Recognition of ribosomal protein eL20 by a nanobody

A lone proline sits in a strand of the archaeal large ribosomal subunit protein eL20, offering a compact nonpolar ring among glutamates, glutamines and aromatic neighbours. This surface is the target of a 118-residue nanobody, numbered here sequentially along its chain. Nothing is measured in a laboratory: structures and outcomes alike are computed.

Target sequence: MKAFEVSGQFIESHRKWQPFALEVAAADESAAKEKTLALMGSRHKVKRKNIQIVVVKSLRVEEVTDHAVRHMLEAKK

Starting nanobody: QVQLQESGGGLVQAGGSLRLSCAASGSTRSFYWEGWYRQAPGKEREFVAAIARHGTTLYADSVKGRFTISRDNAKNTVYLQMNSLKPEDTAVYYCAVSLSSYSFHNYWGQGTQVTVSS

Co-folded model of the target and the binder:
Amino acid sequence: MKAFEVSGQFIESHRKWQPFALEVAAADESAAKEKTLALMGSRHKVKRKNIQIVVVKSLRVEEVTDHAVRHMLEAKK
Amino acid sequence: QVQLQESGGGLVQAGGSLRLSCAASGSTRSFYWEGWYRQAPGKEREFVAAIARHGTTLYADSVKGRFTISRDNAKNTVYLQMNSLKPEDTAVYYCAVSLSSYSFHNYWGQGTQVTVSS
């Protein structure tokens, strides 16, 4: 289980794009992207077709600030 | 609560440079992204540049290669270095931040005018 920052842009219903950046815990970059798309869909109701992921950045554990992500990294044991 | 104060705008000749600053109070490093938007007369506000919490930068196509966003965490300040300015870059530039991915709150500054003359 690794930590990633996933960032990019998405389009809201008024055709304005917005930047986003999320921290996620996932096994690899592909899983990190899928988790991000799911989170954007469930929390902000943004359809996958309206999301562009631009960068997936690997994070060291000490760089992680999201409590849920840090908990997942610790709980993988 | 986050308060944002822009500075550094002004009048500059085409081809010139300006550096905008946005000082944030109330919260640092908790922002999911920090960035700049601009609004030209008669146009909708548009995205210019953003920097994510861990350093990734994003730019609008119209400014790529000319503008650089950076952050000084010690001063709680985000900078926009604008080089090779063109008359079409003339706009009010707004600083904006997002506090958390789960809320996507945006806080905005009052704006600073940038005018690029021919």

In the starting model, binder W33, F47 and A50 surround the proline, target P19. CDR2 lies against the target's strands, and F104 of CDR3 meets target F10 and H44. Each candidate is made from, and compared with, the working design, the best so far.

The first candidate combines T56F and L58S in CDR2, and the prediction is a setback. Binder T56 rests on target V55, and L58 on G8 and V54. With one side chain enlarged and the other made small and polar, no reliable pose emerges; either could be responsible.

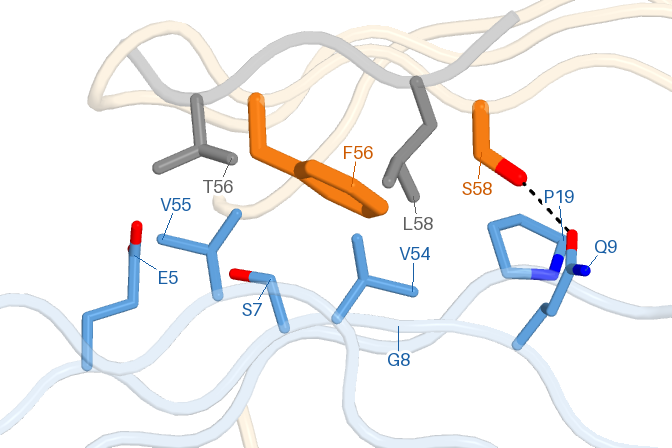
T56F and L58S near target G8, V54 and V55, with old side chains gray, new ones orange and target residues blue. These views use one predicted model apiece and draw its polar contacts as dashes; the description keeps to bonds found in a majority of the models.

For H54W, the computed verdict on binding is a loss. This CDR2 histidine packs against target E5, K57, L59 and E63, hydrogen bonds to E23, and makes backbone hydrogen bonds with E5 and K57. The variant cannot be placed with confidence, and tryptophan may be too large for so busy a site.

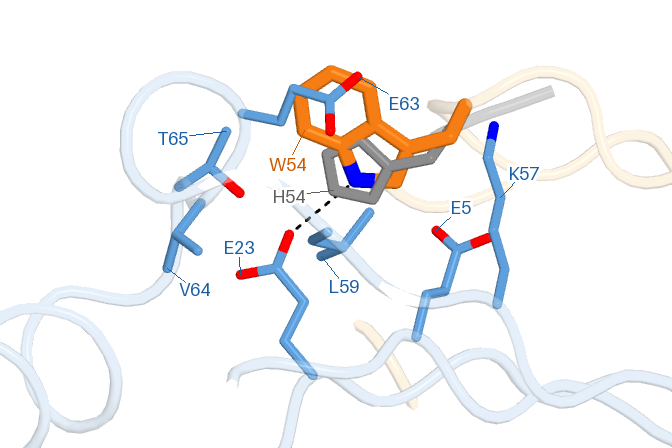
H54W among target E5, E23, K57, L59 and E63.

If H54Q were made, binding would be expected to stay much the same. Glutamine keeps the hydrogen bonds to target E5, K57 and E23, and trades packing on E63 for a hydrogen bond to its backbone. Similar reach and polarity apparently substitute for the ring, but without a gain the histidine stays.

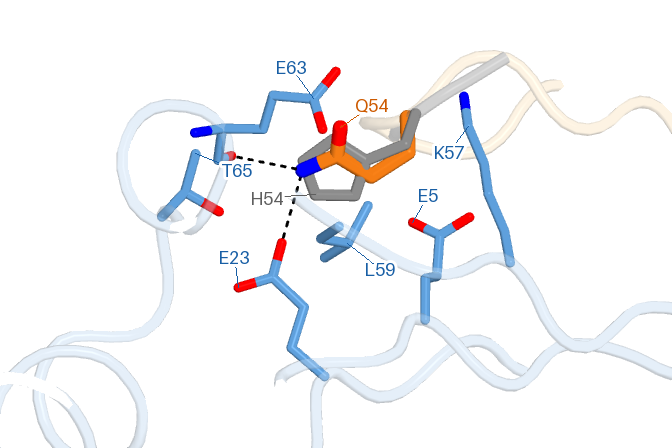
H54Q with target E5, E23, K57 and E63.

Modelled together, Y32E and L58R look like a large downgrade. Originally, Y32 in CDR1 hydrogen bonds to target D66, and L58 covers G8 and V54. The new pose is uncertain. Setting an acid near an aspartate and a charge on a nonpolar patch could each be costly.

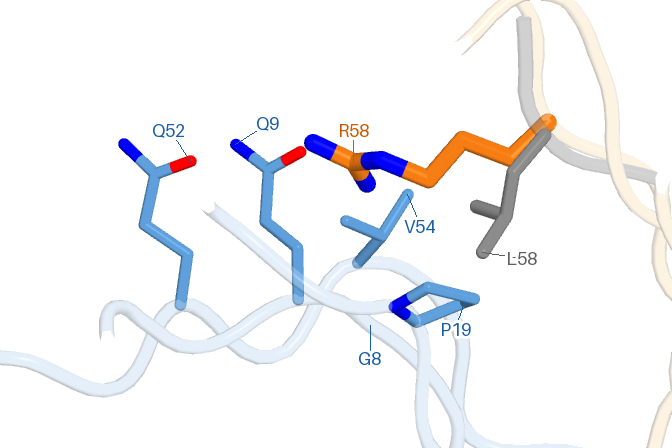
L58R near target G8, P19 and V54, with the variant laid onto the earlier pose.

H54N amounts to a predicted setback. No dependable pose remains to show the fate of the histidine's contacts. Asparagine carries the same amide as the tolerated glutamine on a chain one carbon shorter, suggesting that it falls short of partners such as target E23.

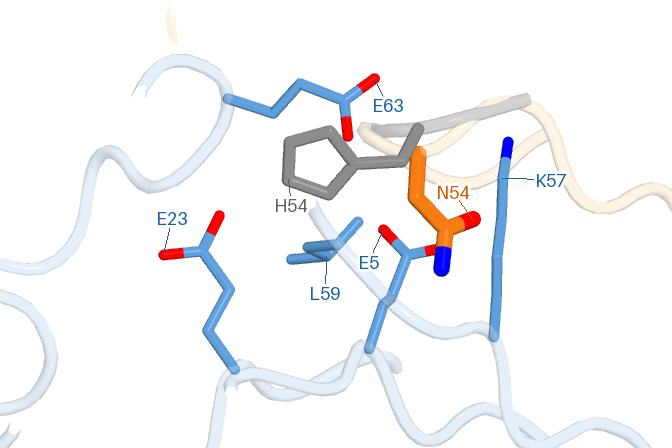
H54N near target E5, E23 and K57, with the variant laid onto the earlier pose.

For A50Q with N106D, the forecast is a loss of binding. Binder A50 in CDR2 touches target P19, while N106 in CDR3 has no lasting contact. Glutamine might crowd the proline, but the pose is unresolved and the added charge could also matter.

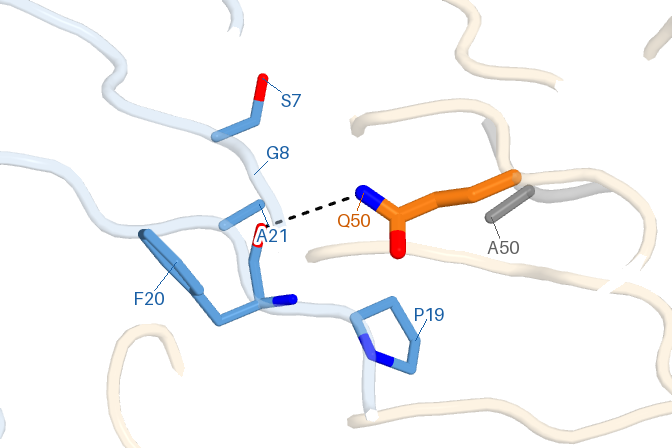
A50Q beside target P19, F20 and A21.

With L58V, binding would probably be compromised, according to the model. Leucine reaches target G8 and V54, whereas the valine variant has no trustworthy placement. Glycine offers no side chain, so the binder presumably needs enough length to cover the gap.

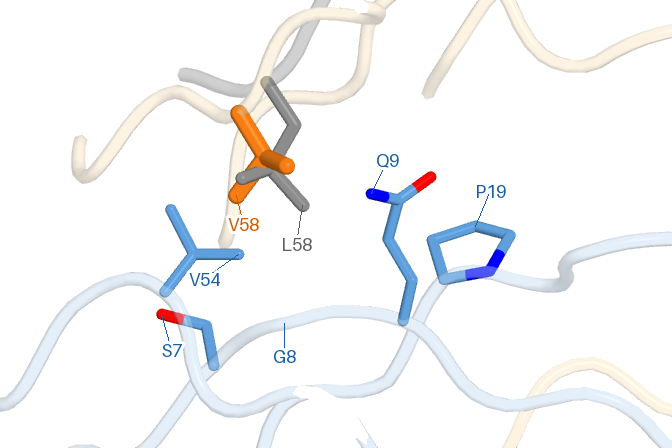
L58V facing target G8 and V54.

In silico, F104V looks like a wash. The CDR3 phenylalanine packs against target F10 and H44; valine keeps H44 and touches E12 in place of F10. A large aromatic ring seems dispensable here.

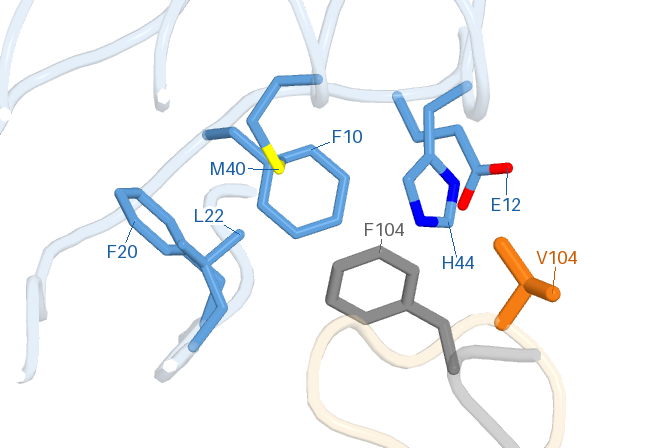
F104V near target F10, E12 and H44.

S101T comes out as a neutral change in the prediction. Serine and threonine at this CDR3 position both rest against target L22, and the extra methyl group finds no new partner.

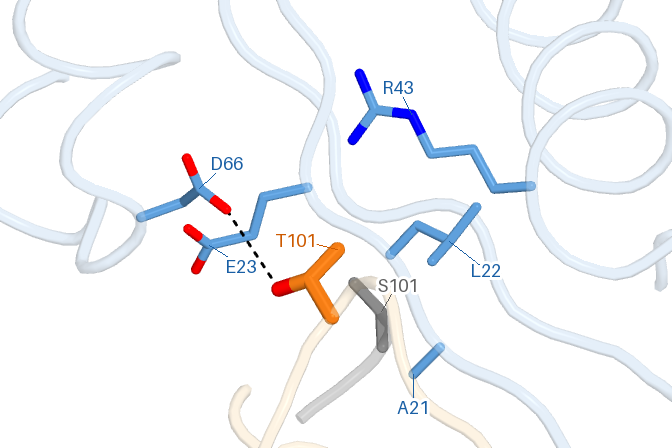
S101T beside target A21 and L22.

The computed call for Y102L is essentially no change. The CDR3 tyrosine only grazes target R43 and H44. Leucine settles against M40 and H44, and framework Y37 adds packing on target Q18, yet these contacts bring no clear benefit.

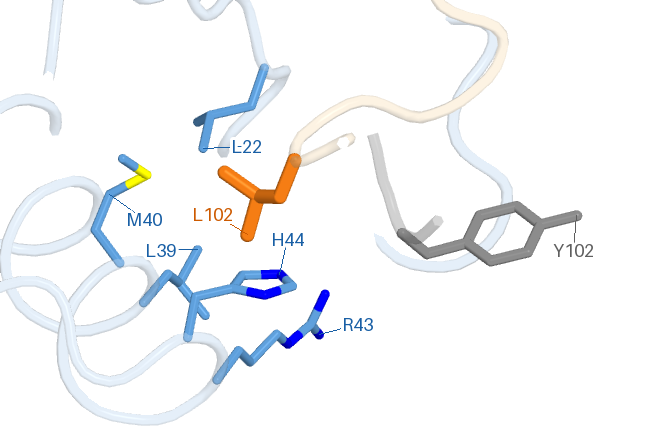
Y102L near target M40, R43 and H44, with the old binder laid onto the new pose.

Were L58F made, predicted binding would be largely untouched. Phenylalanine keeps leucine's contacts with target G8 and V54 and adds S7. Read alongside valine, this suggests that the patch needs a nonpolar side chain of at least leucine's reach.

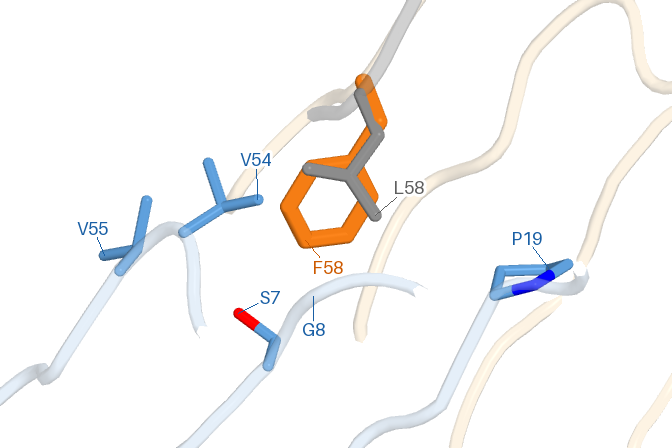
L58F over target S7, G8 and V54.

Checked computationally, S103Y makes little difference. Both side chains merely brush target H44, so the ring adds bulk to CDR3 without adding much interface.

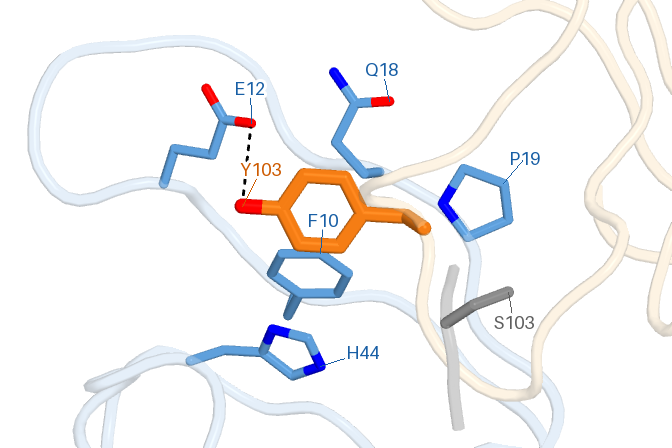
S103Y near target F10 and H44, with the old binder laid onto the new pose.

The pairing of A50L and T56M is a setback in the model. Two small binder residues, lying against target P19 and V55 respectively, both grow, and no convincing pose results. Crowding is plausible, though neither substitution is tested alone.

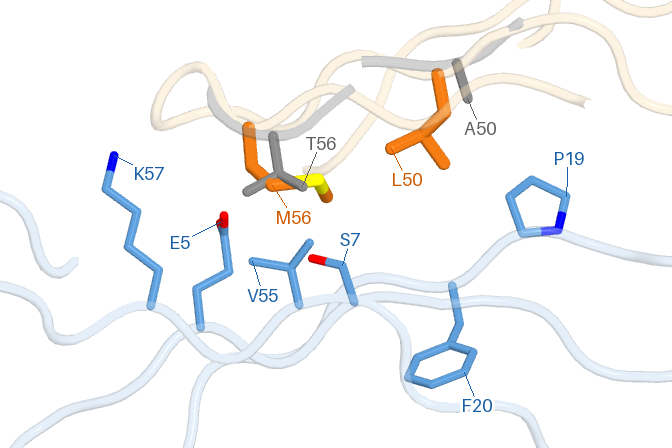
A50L and T56M near target P19 and V55.

For Y32W with R53W, the predicted result is a loss. Binder Y32 hydrogen bonds to target D66, while R53 in CDR2 forms a salt bridge with E23 and a hydrogen bond with T65. The variant's placement is unsettled, but tryptophans cannot supply that charge and probably suit this acidic region poorly.

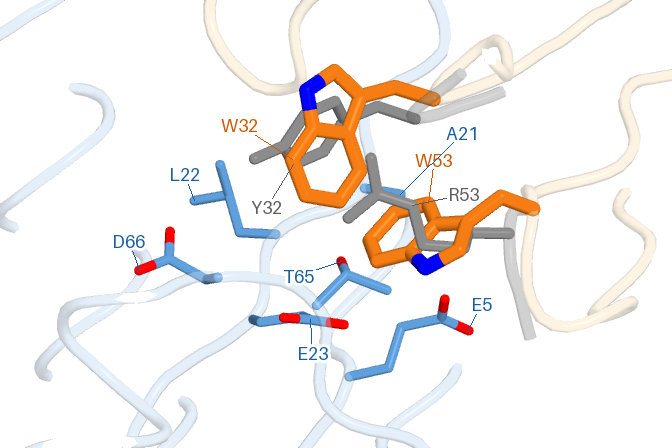
Y32W and R53W near target E23, T65 and D66.

If A52T and Y102F were made together, binding would be expected to improve greatly. In CDR2, alanine hardly reaches target E5, S7 and A21, whereas threonine hydrogen bonds to E5 and packs against E5 and A21. In CDR3, phenylalanine, lacking tyrosine's hydroxyl, nestles against target L22, M40 and H44. Elsewhere, binder Y37, T56 and L58 gain contacts with target Q18, E5 and S7 respectively. Two loose spots appear to be filled, although the credit cannot be divided. This becomes the working design.

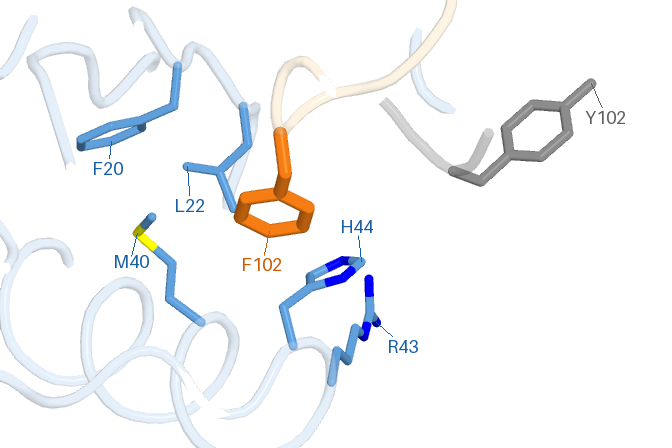
Y102F among target L22, M40 and H44, with the old binder laid onto the new pose.

On that background, G55D looks neutral in silico. Neither glycine nor aspartate at this CDR2 position holds a steady contact with the target. Binder S103 loses its packing on target F10, with no evident cost.

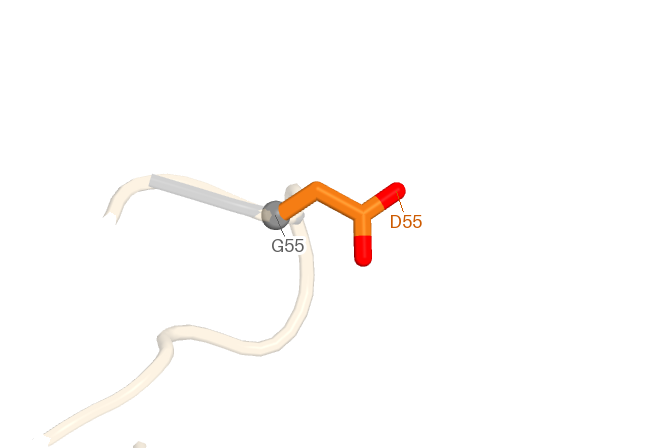
G55D, with no target residue close enough to be drawn.

The prediction for S101M is likewise neutral. Methionine preserves serine's packing on target L22 and its backbone-to-backbone hydrogen bond with A21, while binder S103 again leaves target F10. A main-chain interaction may explain why such different side chains serve equally.

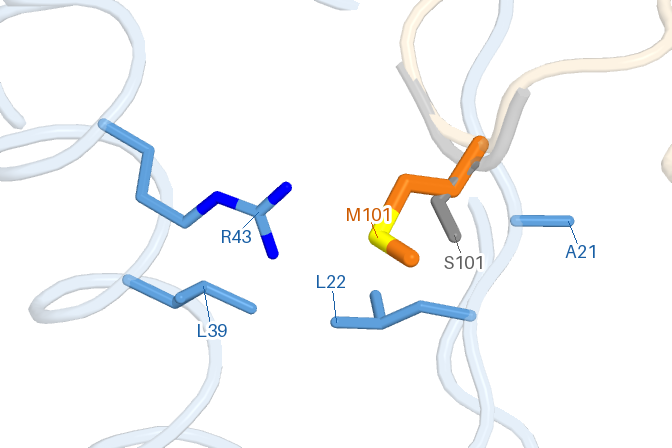
S101M beside target A21 and L22.

For T56S, the computed call is a gain. Serine still touches target V55 but gives up threonine's hydrogen bond to E5. Binder H54 recovers its backbone hydrogen bond to E5, and S103 loses contact with target F10. Removing a methyl group may let CDR2 seat better, though the contacts do not settle the cause. The substitution joins the working design.

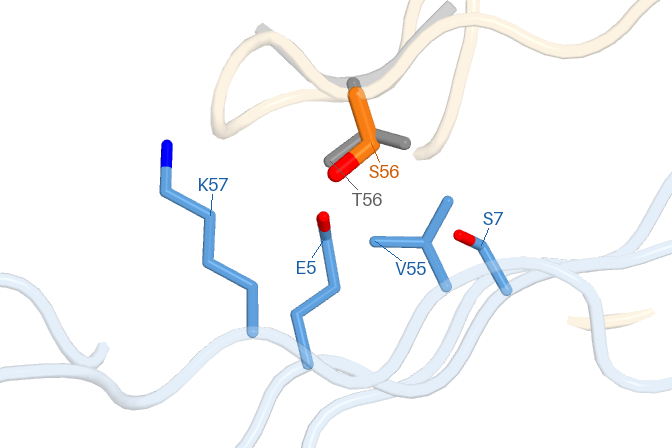
T56S near target E5 and V55.

With F104H, the model expects improved binding. In the working design, phenylalanine packs against target F10, E12 and H44. Histidine gives up F10, keeps the other two and hydrogen bonds to E12. A polar ring probably suits the glutamate better than phenylalanine or the earlier valine, neither of whose side chains can donate that bond. The substitution is kept.

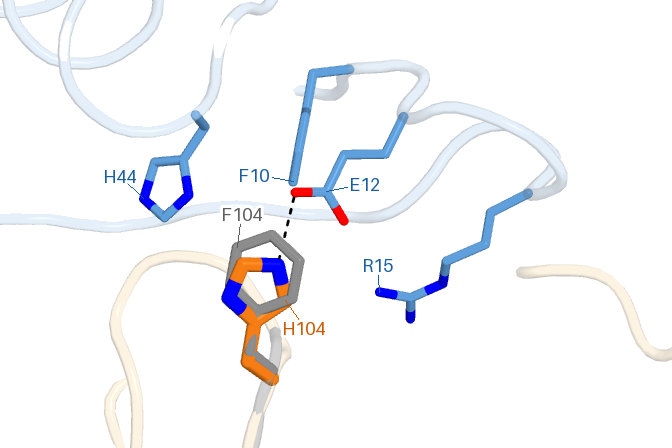
F104H with target F10, E12 and H44.

The best design overall carries A52T, T56S, Y102F and F104H. It has a confidently modelled interface and is predicted to bind far better than the start.

Final nanobody: QVQLQESGGGLVQAGGSLRLSCAASGSTRSFYWEGWYRQAPGKEREFVAAITRHGSTLYADSVKGRFTISRDNAKNTVYLQMNSLKPEDTAVYYCAVSLSSFSHHNYWGQGTQVTVSS

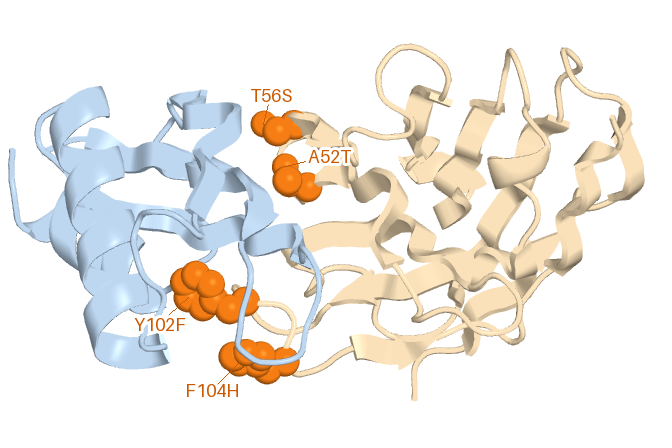
The final complex, with the target pale blue, the binder pale orange and side chains that differ from the start as orange spheres.

For this target, the predictions favor nonpolar cover matched to each patch, with hydrogen bond donors facing the glutamates. Binder W33 and F47 cover target P19, and Y37 bonds to Q18. In CDR2, position 54 needs the reach and polarity of histidine or glutamine near target E23, position 56 does best as serine, and position 58 needs leucine or phenylalanine over target G8 and V54. Binder T52, bonded to target E5, and F102, packed among target F10, F20, L22, M40 and H44, are favored as a pair. Histidine at binder position 104 answers target E12, while position 101 pairs with the target's backbone and accepts varied side chains.

The predictions argue against tryptophan or asparagine at binder position 54 and against shortening position 58. More tentatively, since the evidence comes from paired substitutions, they discourage bulk at 50 and 56, charge at 58, and replacing Y32 or R53.